# Reading a nanobody interface with an excinuclease subunit domain protein

A glutamate on a helix near the target's C terminus meets three side chains of the starting nanobody: a phenylalanine, an alanine and an arginine. The target is a bacterial excinuclease ABC C subunit domain protein.

Target sequence: MTKKGYVYILSNPRKTVLYTGVTGNLGKQVFAHKNKIAEGFTRSYDCNDLVYYEIKDSLEKAQVREKEIQSECRLGKEALIKRFNPEWKDLSDELLAIKKR

Starting nanobody: QVQLVESGGGLVQAGGSLRLSCAASGRTSENFHYGWYRQAPGKQRELVAAITFAGRIQYGDFVKGRFTISRGNAKNTVYLQMNSLSVEDTAVYYCAAGRRLDPDDDDDDDDANTYWGQGTQVTVSS

Co-folded model of the target and the binder:
Amino acid sequence: MTKKGYVYILSNPRKTVLYTGVTGNLGKQVFAHKNKIAEGFTRSYDCNDLVYYEIKDSLEKAQVREKEIQSECRLGKEALIKRFNPEWKDLSDELLAIKKR
Amino acid sequence: QVQLVESGGGLVQAGGSLRLSCAASGRTSENFHYGWYRQAPGKQRELVAAITFAGRIQYGDFVKGRFTISRGNAKNTVYLQMNSLSVEDTAVYYCAAGRRLDPDDDDDDDDANTYWGQGTQVTVSS
């Protein structure tokens, strides 16, 4: 049995700051960012809009992918987002609908 | 009370194509995510393709552009077009649906809302 891993990108509302993270549970992690329970960079820069994610077959593979994305320049990260989410919508509502309501 | 029925599996020569269908019936929801998963003998089940209720698509790394997931309008039907098949694609293919993005996710609240089909066998001969 293999638990999935997720790599994701958050953005601030002005889309000037990007944060890349990894988690075993994307919905719970996004909830924590949205409710400002998570400390650090994303809270300090208001980086709470989920603009991109990938599903990996394991947390370990997601961690490898996170490092690859982190090594990309800004334009590279924007290219990932544009292909997946060209309107740069906050995708958290899709995930919260999974849990909700 | 959601039932998923896969169809379209079978025997195909390497390089060939198949189209799988998954029909959902019962108490479905417009907010369901759908996915195709596969399991070969002796291997763990792996993601082939997923499509969210909003239409966002992801593929397993091994797909490499060869497969396409799509969703039928209004029929609660999901398709998987498989092209350029090879022997390594031989497996039982399962459809899954529900509110979870990952049907194997260990969320206490939503386990009862993930539905699986019985699977359809795909066999690729050389």
């Amino acid at each position: 049995m293999t638990k999935k891993g997720y790599v994701y990108i958050l953005s601030n509302p002005r889309k000037t700051v990007l944060y890349t993270g990894v988690t075993g549970n994307l919905g719970k992690q996004v909830f924590a960012h949205k409710n400002k329970i998570a400390e650090g960079f994303t809270r300090s820069y208001d980086c709470n809009d989920l603009v991109y994610y990938e599903i990996k077959d394991s947390l370990e593979k997601a961690q490898v992918r996170e490092k690859e994305i982190q090594s990309e320049c800004r334009l590279g990260k924007e290219a990932l987002i544009k292909r997946f989410n060209p309107e740069w919508k906050d995708l958290s509502d899709e995930l919260l609908a999974i849990k909700k309501r | 009370q959601v039932q998923l029925v896969e169809s379209g599996g079978g025997l195909v020569q390497a390089g060939g194509s198949l189209r799988l269908s998954c029909a959902a019936s019962g108490r479905t929801s417009e907010n369901f995510h759908y996915g195709w998963y596969r399991q070969a003998p002796g291997k763990q089940r792996e993601l082939v393709a997923a499509i969210t209720f909003a239409g966002r698509i992801q593929y397993g790394d091994f797909v490499k552009g060869r497969f396409t997931i799509s969703r039928g309008n209004a029929k609660n039907t999901v398709y998987l077009q498989m092209n350029s098949l090879s022997v390594e694609d031989t497996a039982v293919y399962y459809c899954a649906a529900g509110r979870r993005l990952d049907p194997d996710d260990d969320d206490d609240d939503d386990d009862a809302n993930t539905y699986w089909g019985q699977g359809t066998q795909v066999t690729v001969s050389s």

That glutamate is target E94. Each trial in this ranked series modifies the best design so far, the incumbent, and is compared with it. Every structure and verdict here comes from prediction, not measurement. Numbering is sequential along each chain rather than by an antibody scheme.

## The binding loops in the starting pose

Trial 1 makes the substitution D102R in CDR3, where the aspartate rests against target K4 and hydrogen-bonds to target Y6. Predicted affinity is lower. The variant has no reliable pose, but a positive charge beside a lysine is plausibly unwelcome.

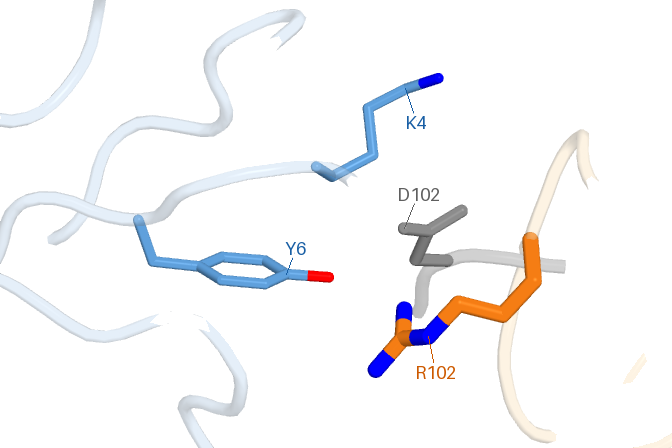
D102R is overlaid on the incumbent's pose, with the old side chain gray, the new one orange, and target K4 and Y6 blue. These views use one predicted model apiece and draw its polar contacts as dashes; only those that persist from model to model count as bonds in the text.

Trial 2 is R56Q/R100I. In CDR2, R56 lies against target F84, L91 and E94 and forms a salt bridge with the glutamate, while R100 in CDR3 grazes target I98. Computed binding goes down. The pose is uncertain. Glutamine cannot keep the salt bridge, though either substitution could be responsible.

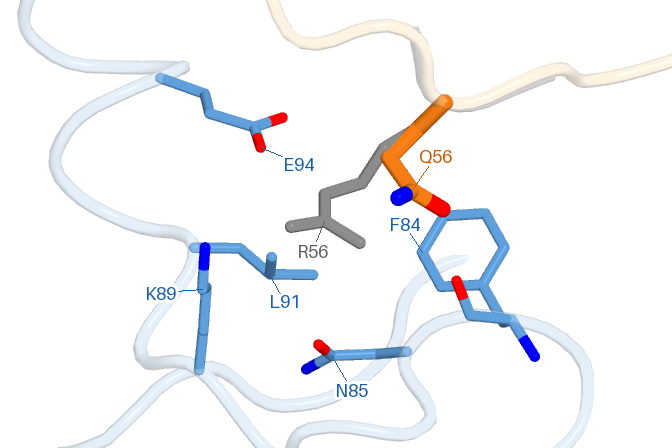
R56Q is overlaid near target F84, L91 and E94.

Trial 3, H33L/F53I, replaces two rings with branched aliphatic side chains. H33 in CDR1 contacts target I98, and F53 in CDR2 contacts target E94. The variant is a poorer predicted binder. It cannot be placed with confidence, so lost ring packing is only a possible cause.

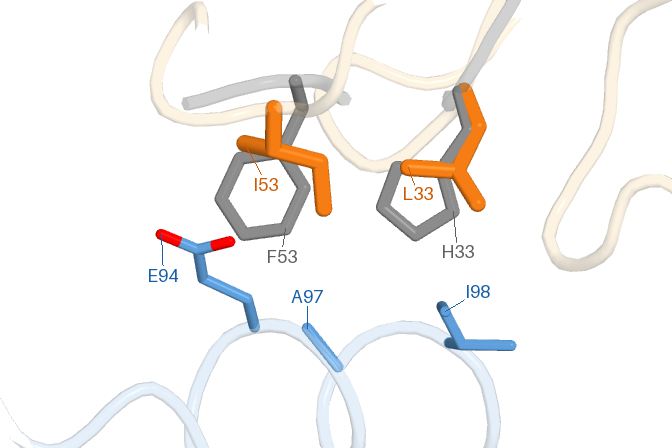
H33L/F53I is overlaid near target E94, A97 and I98.

Trial 4 makes H33A alone, trimming the ring that meets target I98 to a methyl group. This is expected to reduce affinity. No dependable pose emerges, and alanine may be too short to reach the target.

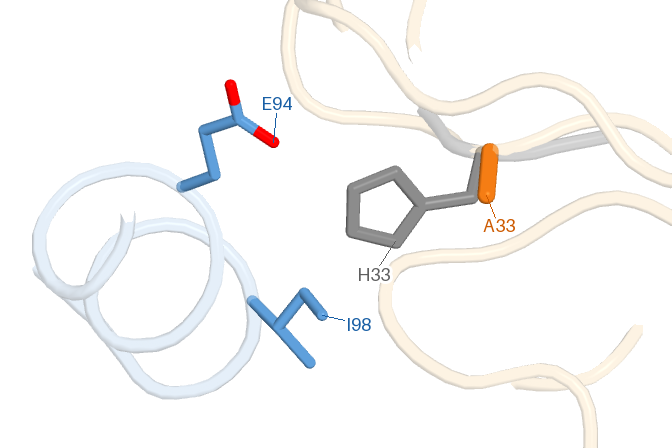
H33A is overlaid near target E94 and I98.

In trial 5, T52R/D107W, the threonine brushes target Y53 and E94, and the aspartate forms a salt bridge with target K99. Predicted affinity falls. Without a trustworthy pose, the lost charge pair and the added bulk both remain suspects.

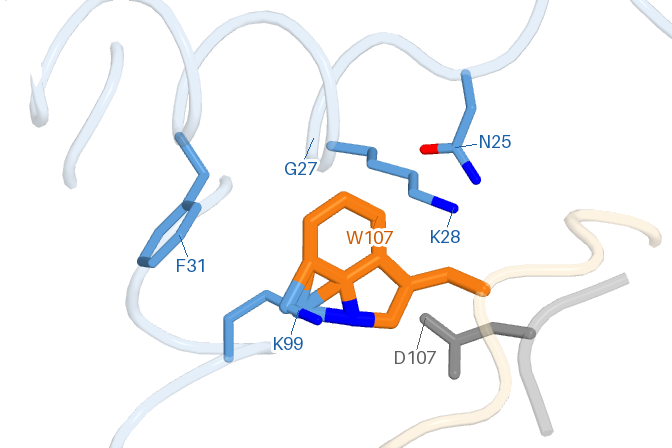
D107W is shown with target K28, F31 and K99.

Trial 6, D102G, removes the side chain that meets target K4 and Y6. Computed binding drops. The placement is unclear, but glycine offers no carboxylate to the tyrosine and may loosen the loop.

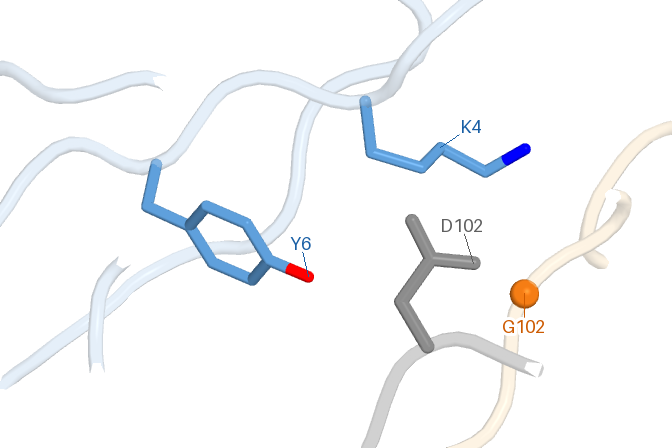
D102G is overlaid beside target K4 and Y6.

Trial 7, D102P, exchanges that same aspartate for a rigid ring. The result is a far poorer predicted binder, again with no settled pose. All three replacements remove the carboxylate, and proline's backbone constraint may explain the extra cost.

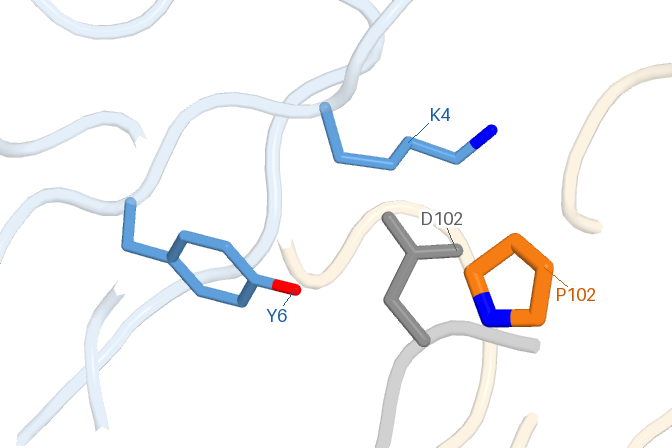
D102P is overlaid beside target K4 and Y6.

Trial 8 is D104K/D110E. D104 lightly touches target K4, and D110 has no stable partner. Predicted affinity is lower. The pose is unresolved; repulsion between the lysines is plausible, but the longer acid at 110 could also matter.

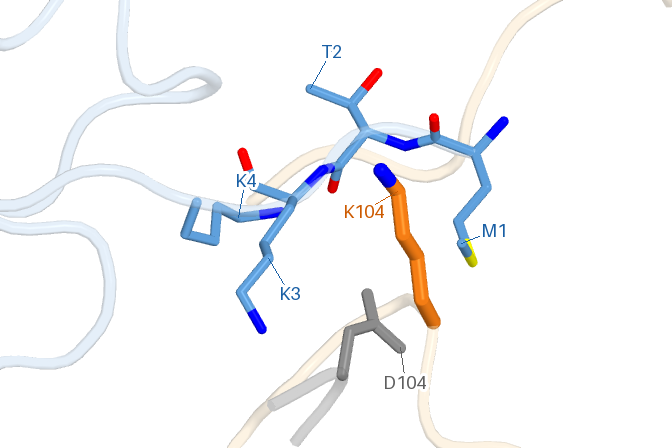
D104K is overlaid near target M1, T2, K3 and K4.

## CDR3 between the target's two ends

Trial 9, G98Q, adds a side chain at the base of CDR3, where glycine makes no consistent contact. Computed binding goes up, and the variant becomes the incumbent. Q98 only skims target K4 and Y6, but the pose shifts. Framework Y37 now hydrogen-bonds to target K4, and binder R100 to the backbone of target D93 and L96. The gain probably reflects this broader rearrangement, which also changes other residues' partners.

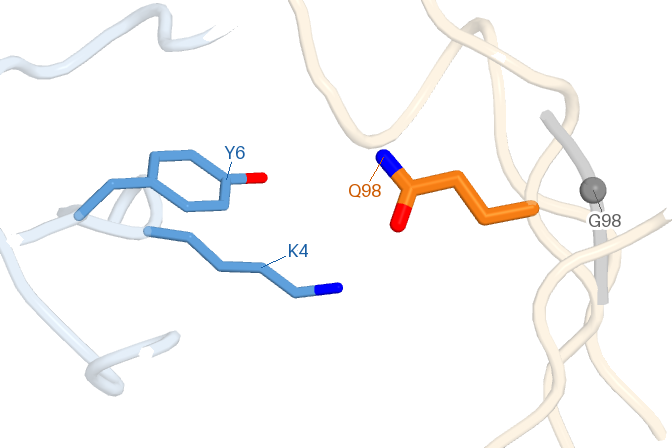
G98Q is shown near target K4 and Y6, with the old binder laid onto the new pose.

Trial 10, D106Q/D110Q, neutralizes two acids. D106 grazes target K28, while D110 now packs against and hydrogen-bonds to target Y6. The pair is expected to reduce affinity. The glutamines keep those contacts, so the contacts do not explain the result. Weaker attraction to nearby target lysines might.

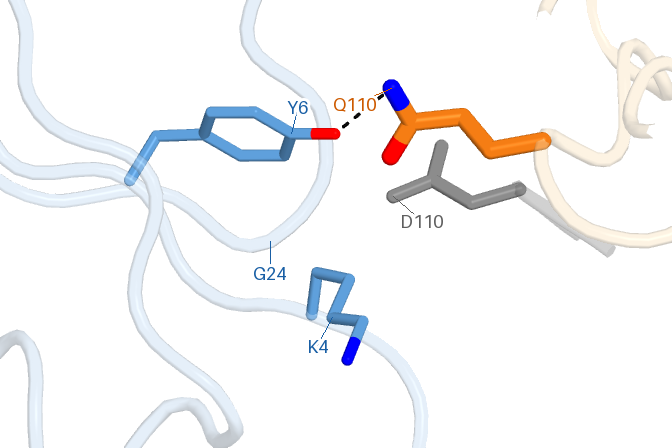
D110Q is shown with target K4, Y6 and G24.

Trial 11 is F53R/D102F. In the current pose F53 has no regular partner, and D102 forms a salt bridge with target K99. The variant is a poorer predicted binder. The pose moves again: F102 lies against target Y6, L26, G27 and L95, R53 brushes target I98, and the backbone of binder D107 bonds to target K3. Meanwhile, binder R100 loses its hold on target D93, L96 and A97. The new hydrophobic contacts apparently fail to repay those losses and the missing salt bridge.

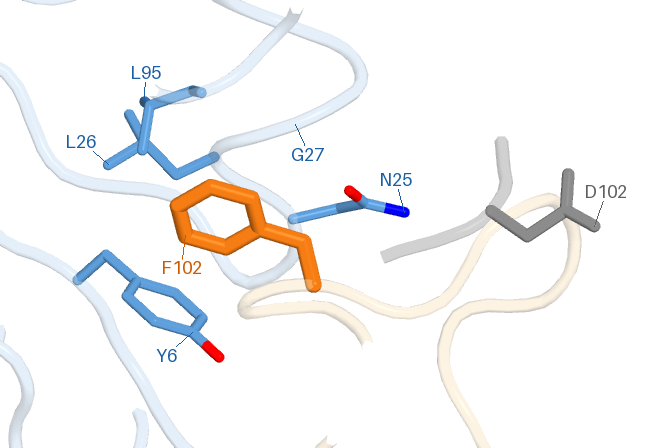
D102F is shown near target Y6, L26, G27 and L95, with the old binder laid onto the new pose.

Trial 12 makes L101I. The leucine sits against target L26, G27 and L95, and its backbone hydrogen-bonds to that of target L95 and A97. Computed binding goes down. Isoleucine keeps the backbone bonds but packs against target L96 instead, and binder D104 gains contact with target K99. Branching closer to the backbone probably fits this surface less well, despite the identical size.

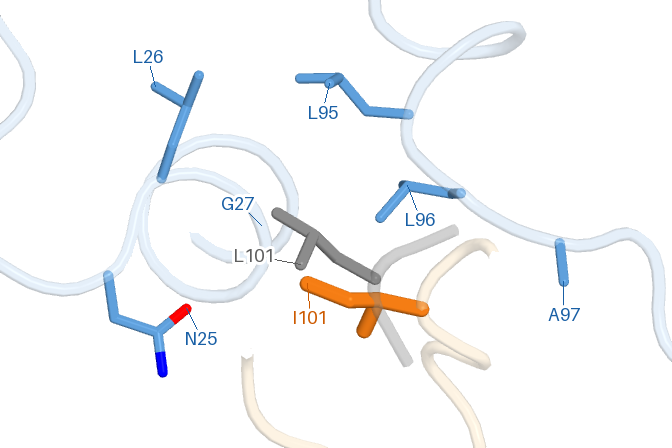
L101I is shown with target L26, G27, L95, L96 and A97.

## Around target I55 and the E94 helix

Trial 13, F32Y, adds a hydroxyl to a CDR1 ring that has no persistent target contact. Predicted affinity is essentially unchanged, and the incumbent stays. Y32 also finds no partner, although framework L47 gains contact with target I55.

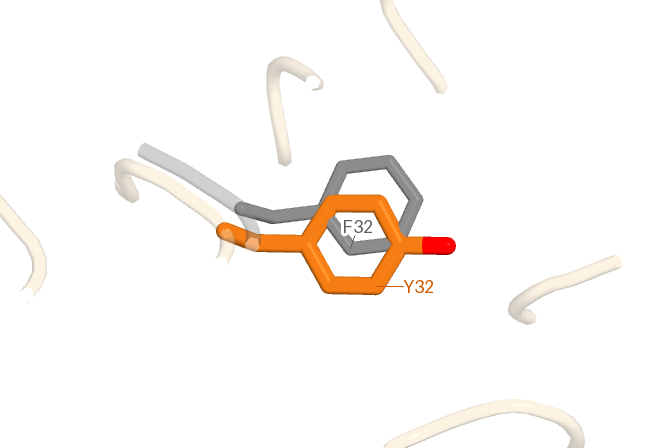
F32Y is shown with no target residue close enough to draw.

Trial 14 makes H33M, where the histidine now only grazes target E94 and L95. This is a better predicted binder, and M33 is carried forward with Q98. Methionine packs against target I55. Its long, flexible, nonpolar side chain likely suits that hydrophobic strand residue.

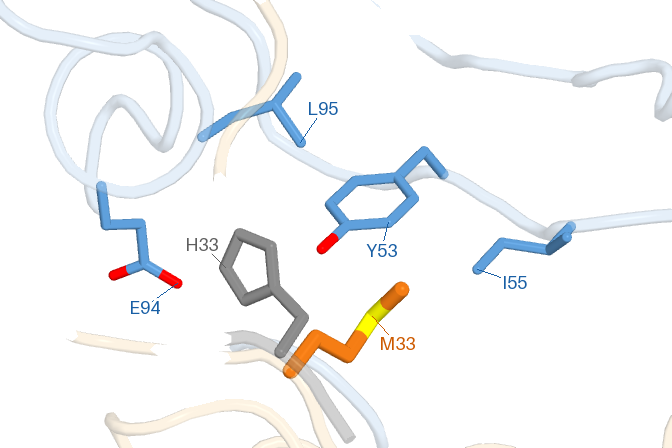
H33M is shown with target Y53, I55, E94 and L95.

Trial 15 is R100Y. The arginine lies along target L95, L96 and A97 and hydrogen-bonds to the backbone of target D93 and L96. Predicted affinity is much lower. Tyrosine contacts target E94 and L95 without those bonds. Elsewhere, binder Q44 loses its bond to target T2, while binder D110 gains one to the backbone of target K4. Arginine's reach and multiple donors probably suit exposed backbone carbonyls better than a stiff ring does.

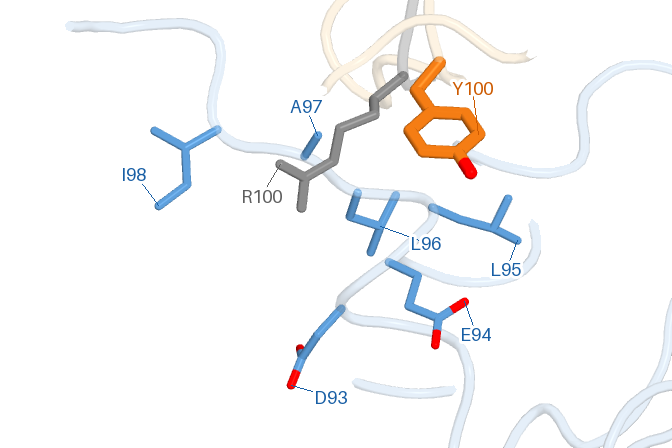
R100Y is shown along target D93 through I98.

Trial 16 combines Q58R/D111Y. Q58 rests on target E54 and hydrogen-bonds to the backbone of target I55, whereas D111 has no steady partner. Computed binding falls sharply. No credible pose remains. Arginine may disrupt the fit against the strand, but its effect cannot be separated from the tyrosine's.

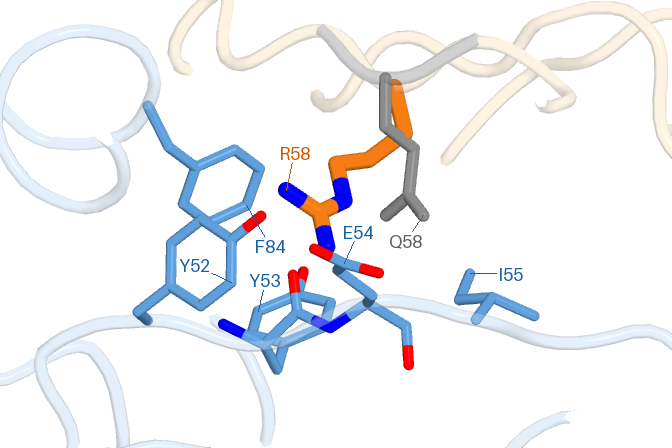
Q58R is overlaid near target Y53, E54, I55 and F84.

Trial 17, M33A, shortens the side chain that meets target I55. It is expected to reduce affinity greatly. Alanine makes no lasting contact, and binder R100 loses its bond to the backbone of target L96. Methionine's reach appears to matter.

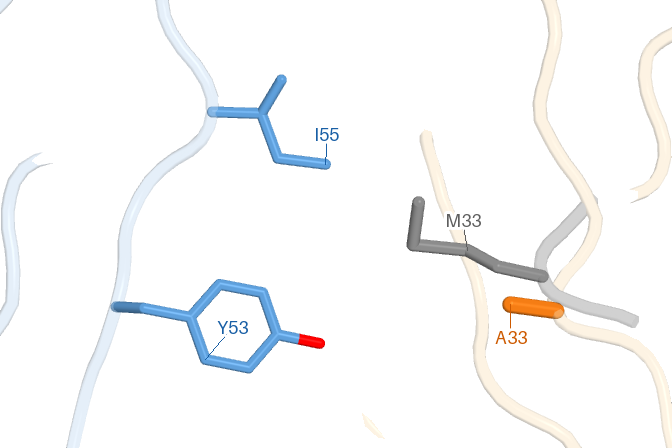
M33A is shown with target Y53 and I55.

Trial 18, M33G, removes that side chain entirely. Predicted affinity is lower. Glycine also misses target I55, while binder R100 and D109 gain contacts with target I98 and K3, respectively. These may soften the loss relative to alanine, since side-chain length alone does not explain the order.

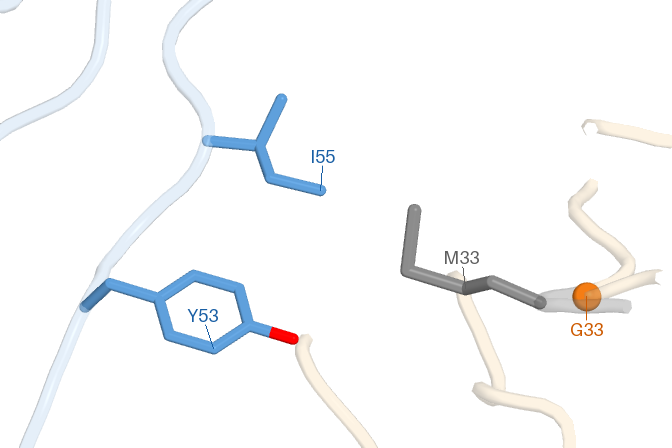
M33G is shown with target Y53 and I55.

Trial 19, N31V/F32Y, changes two CDR1 residues that have no stable target contact. Computed binding goes up, and both substitutions are kept. V31 still has no partner, but Y32 now packs against target E94 and L95. That may outweigh the loss of binder Y37's packing on target K4 and of binder R100's bonds to target D93 and L96. F32Y alone makes no clear difference in trial 13, so any benefit from it may depend on V31, M33 or both.

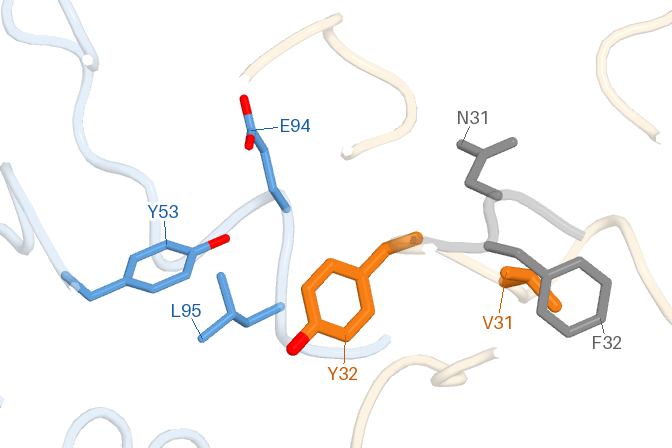
N31V/F32Y is shown with target Y53, E94 and L95.

## The whole interface

The best design carries N31V/F32Y/H33M/G98Q and is a far better predicted binder than the start, with a confidently modelled interface.

Final nanobody: QVQLVESGGGLVQAGGSLRLSCAASGRTSEVYMYGWYRQAPGKQRELVAAITFAGRIQYGDFVKGRFTISRGNAKNTVYLQMNSLSVEDTAVYYCAAQRRLDPDDDDDDDDANTYWGQGTQVTVSS

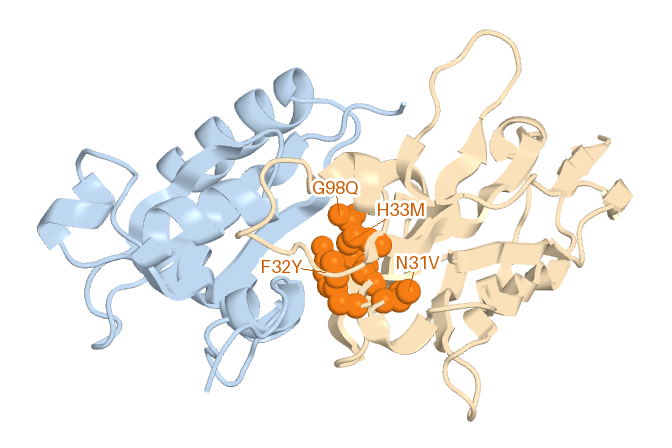
The final complex shows the target in pale blue, the binder in pale orange, and the side chains that differ from the start as orange spheres.

Along the target strand containing I55, the predictions favor a long nonpolar side chain at binder position 33, alongside framework L47 and a glutamine at 58 that hydrogen-bonds to the strand's backbone. Around target E94, they favor keeping two binder arginines. R56 supplies the salt bridge and bonds to target F84 and N85, while R100 lies along target E94 to A97 and now bonds to the glutamate's backbone. Binder Y32 adds aromatic packing there in the company of V31 and M33.

Elsewhere in CDR3, the favored design has leucine at 101, packing against the target and pairing backbones with target L95 and A97. Binder Q98 hydrogen-bonds to target K4, and binder D110 offers its carboxylate to target K4 and Y6.

The predictions disfavor tiny residues at binder position 33, tyrosine at 100, isoleucine at 101 and replacement of D102, especially by proline. They also argue against stripping other acids from CDR3, which lies near several target lysines, although that evidence comes only from paired substitutions.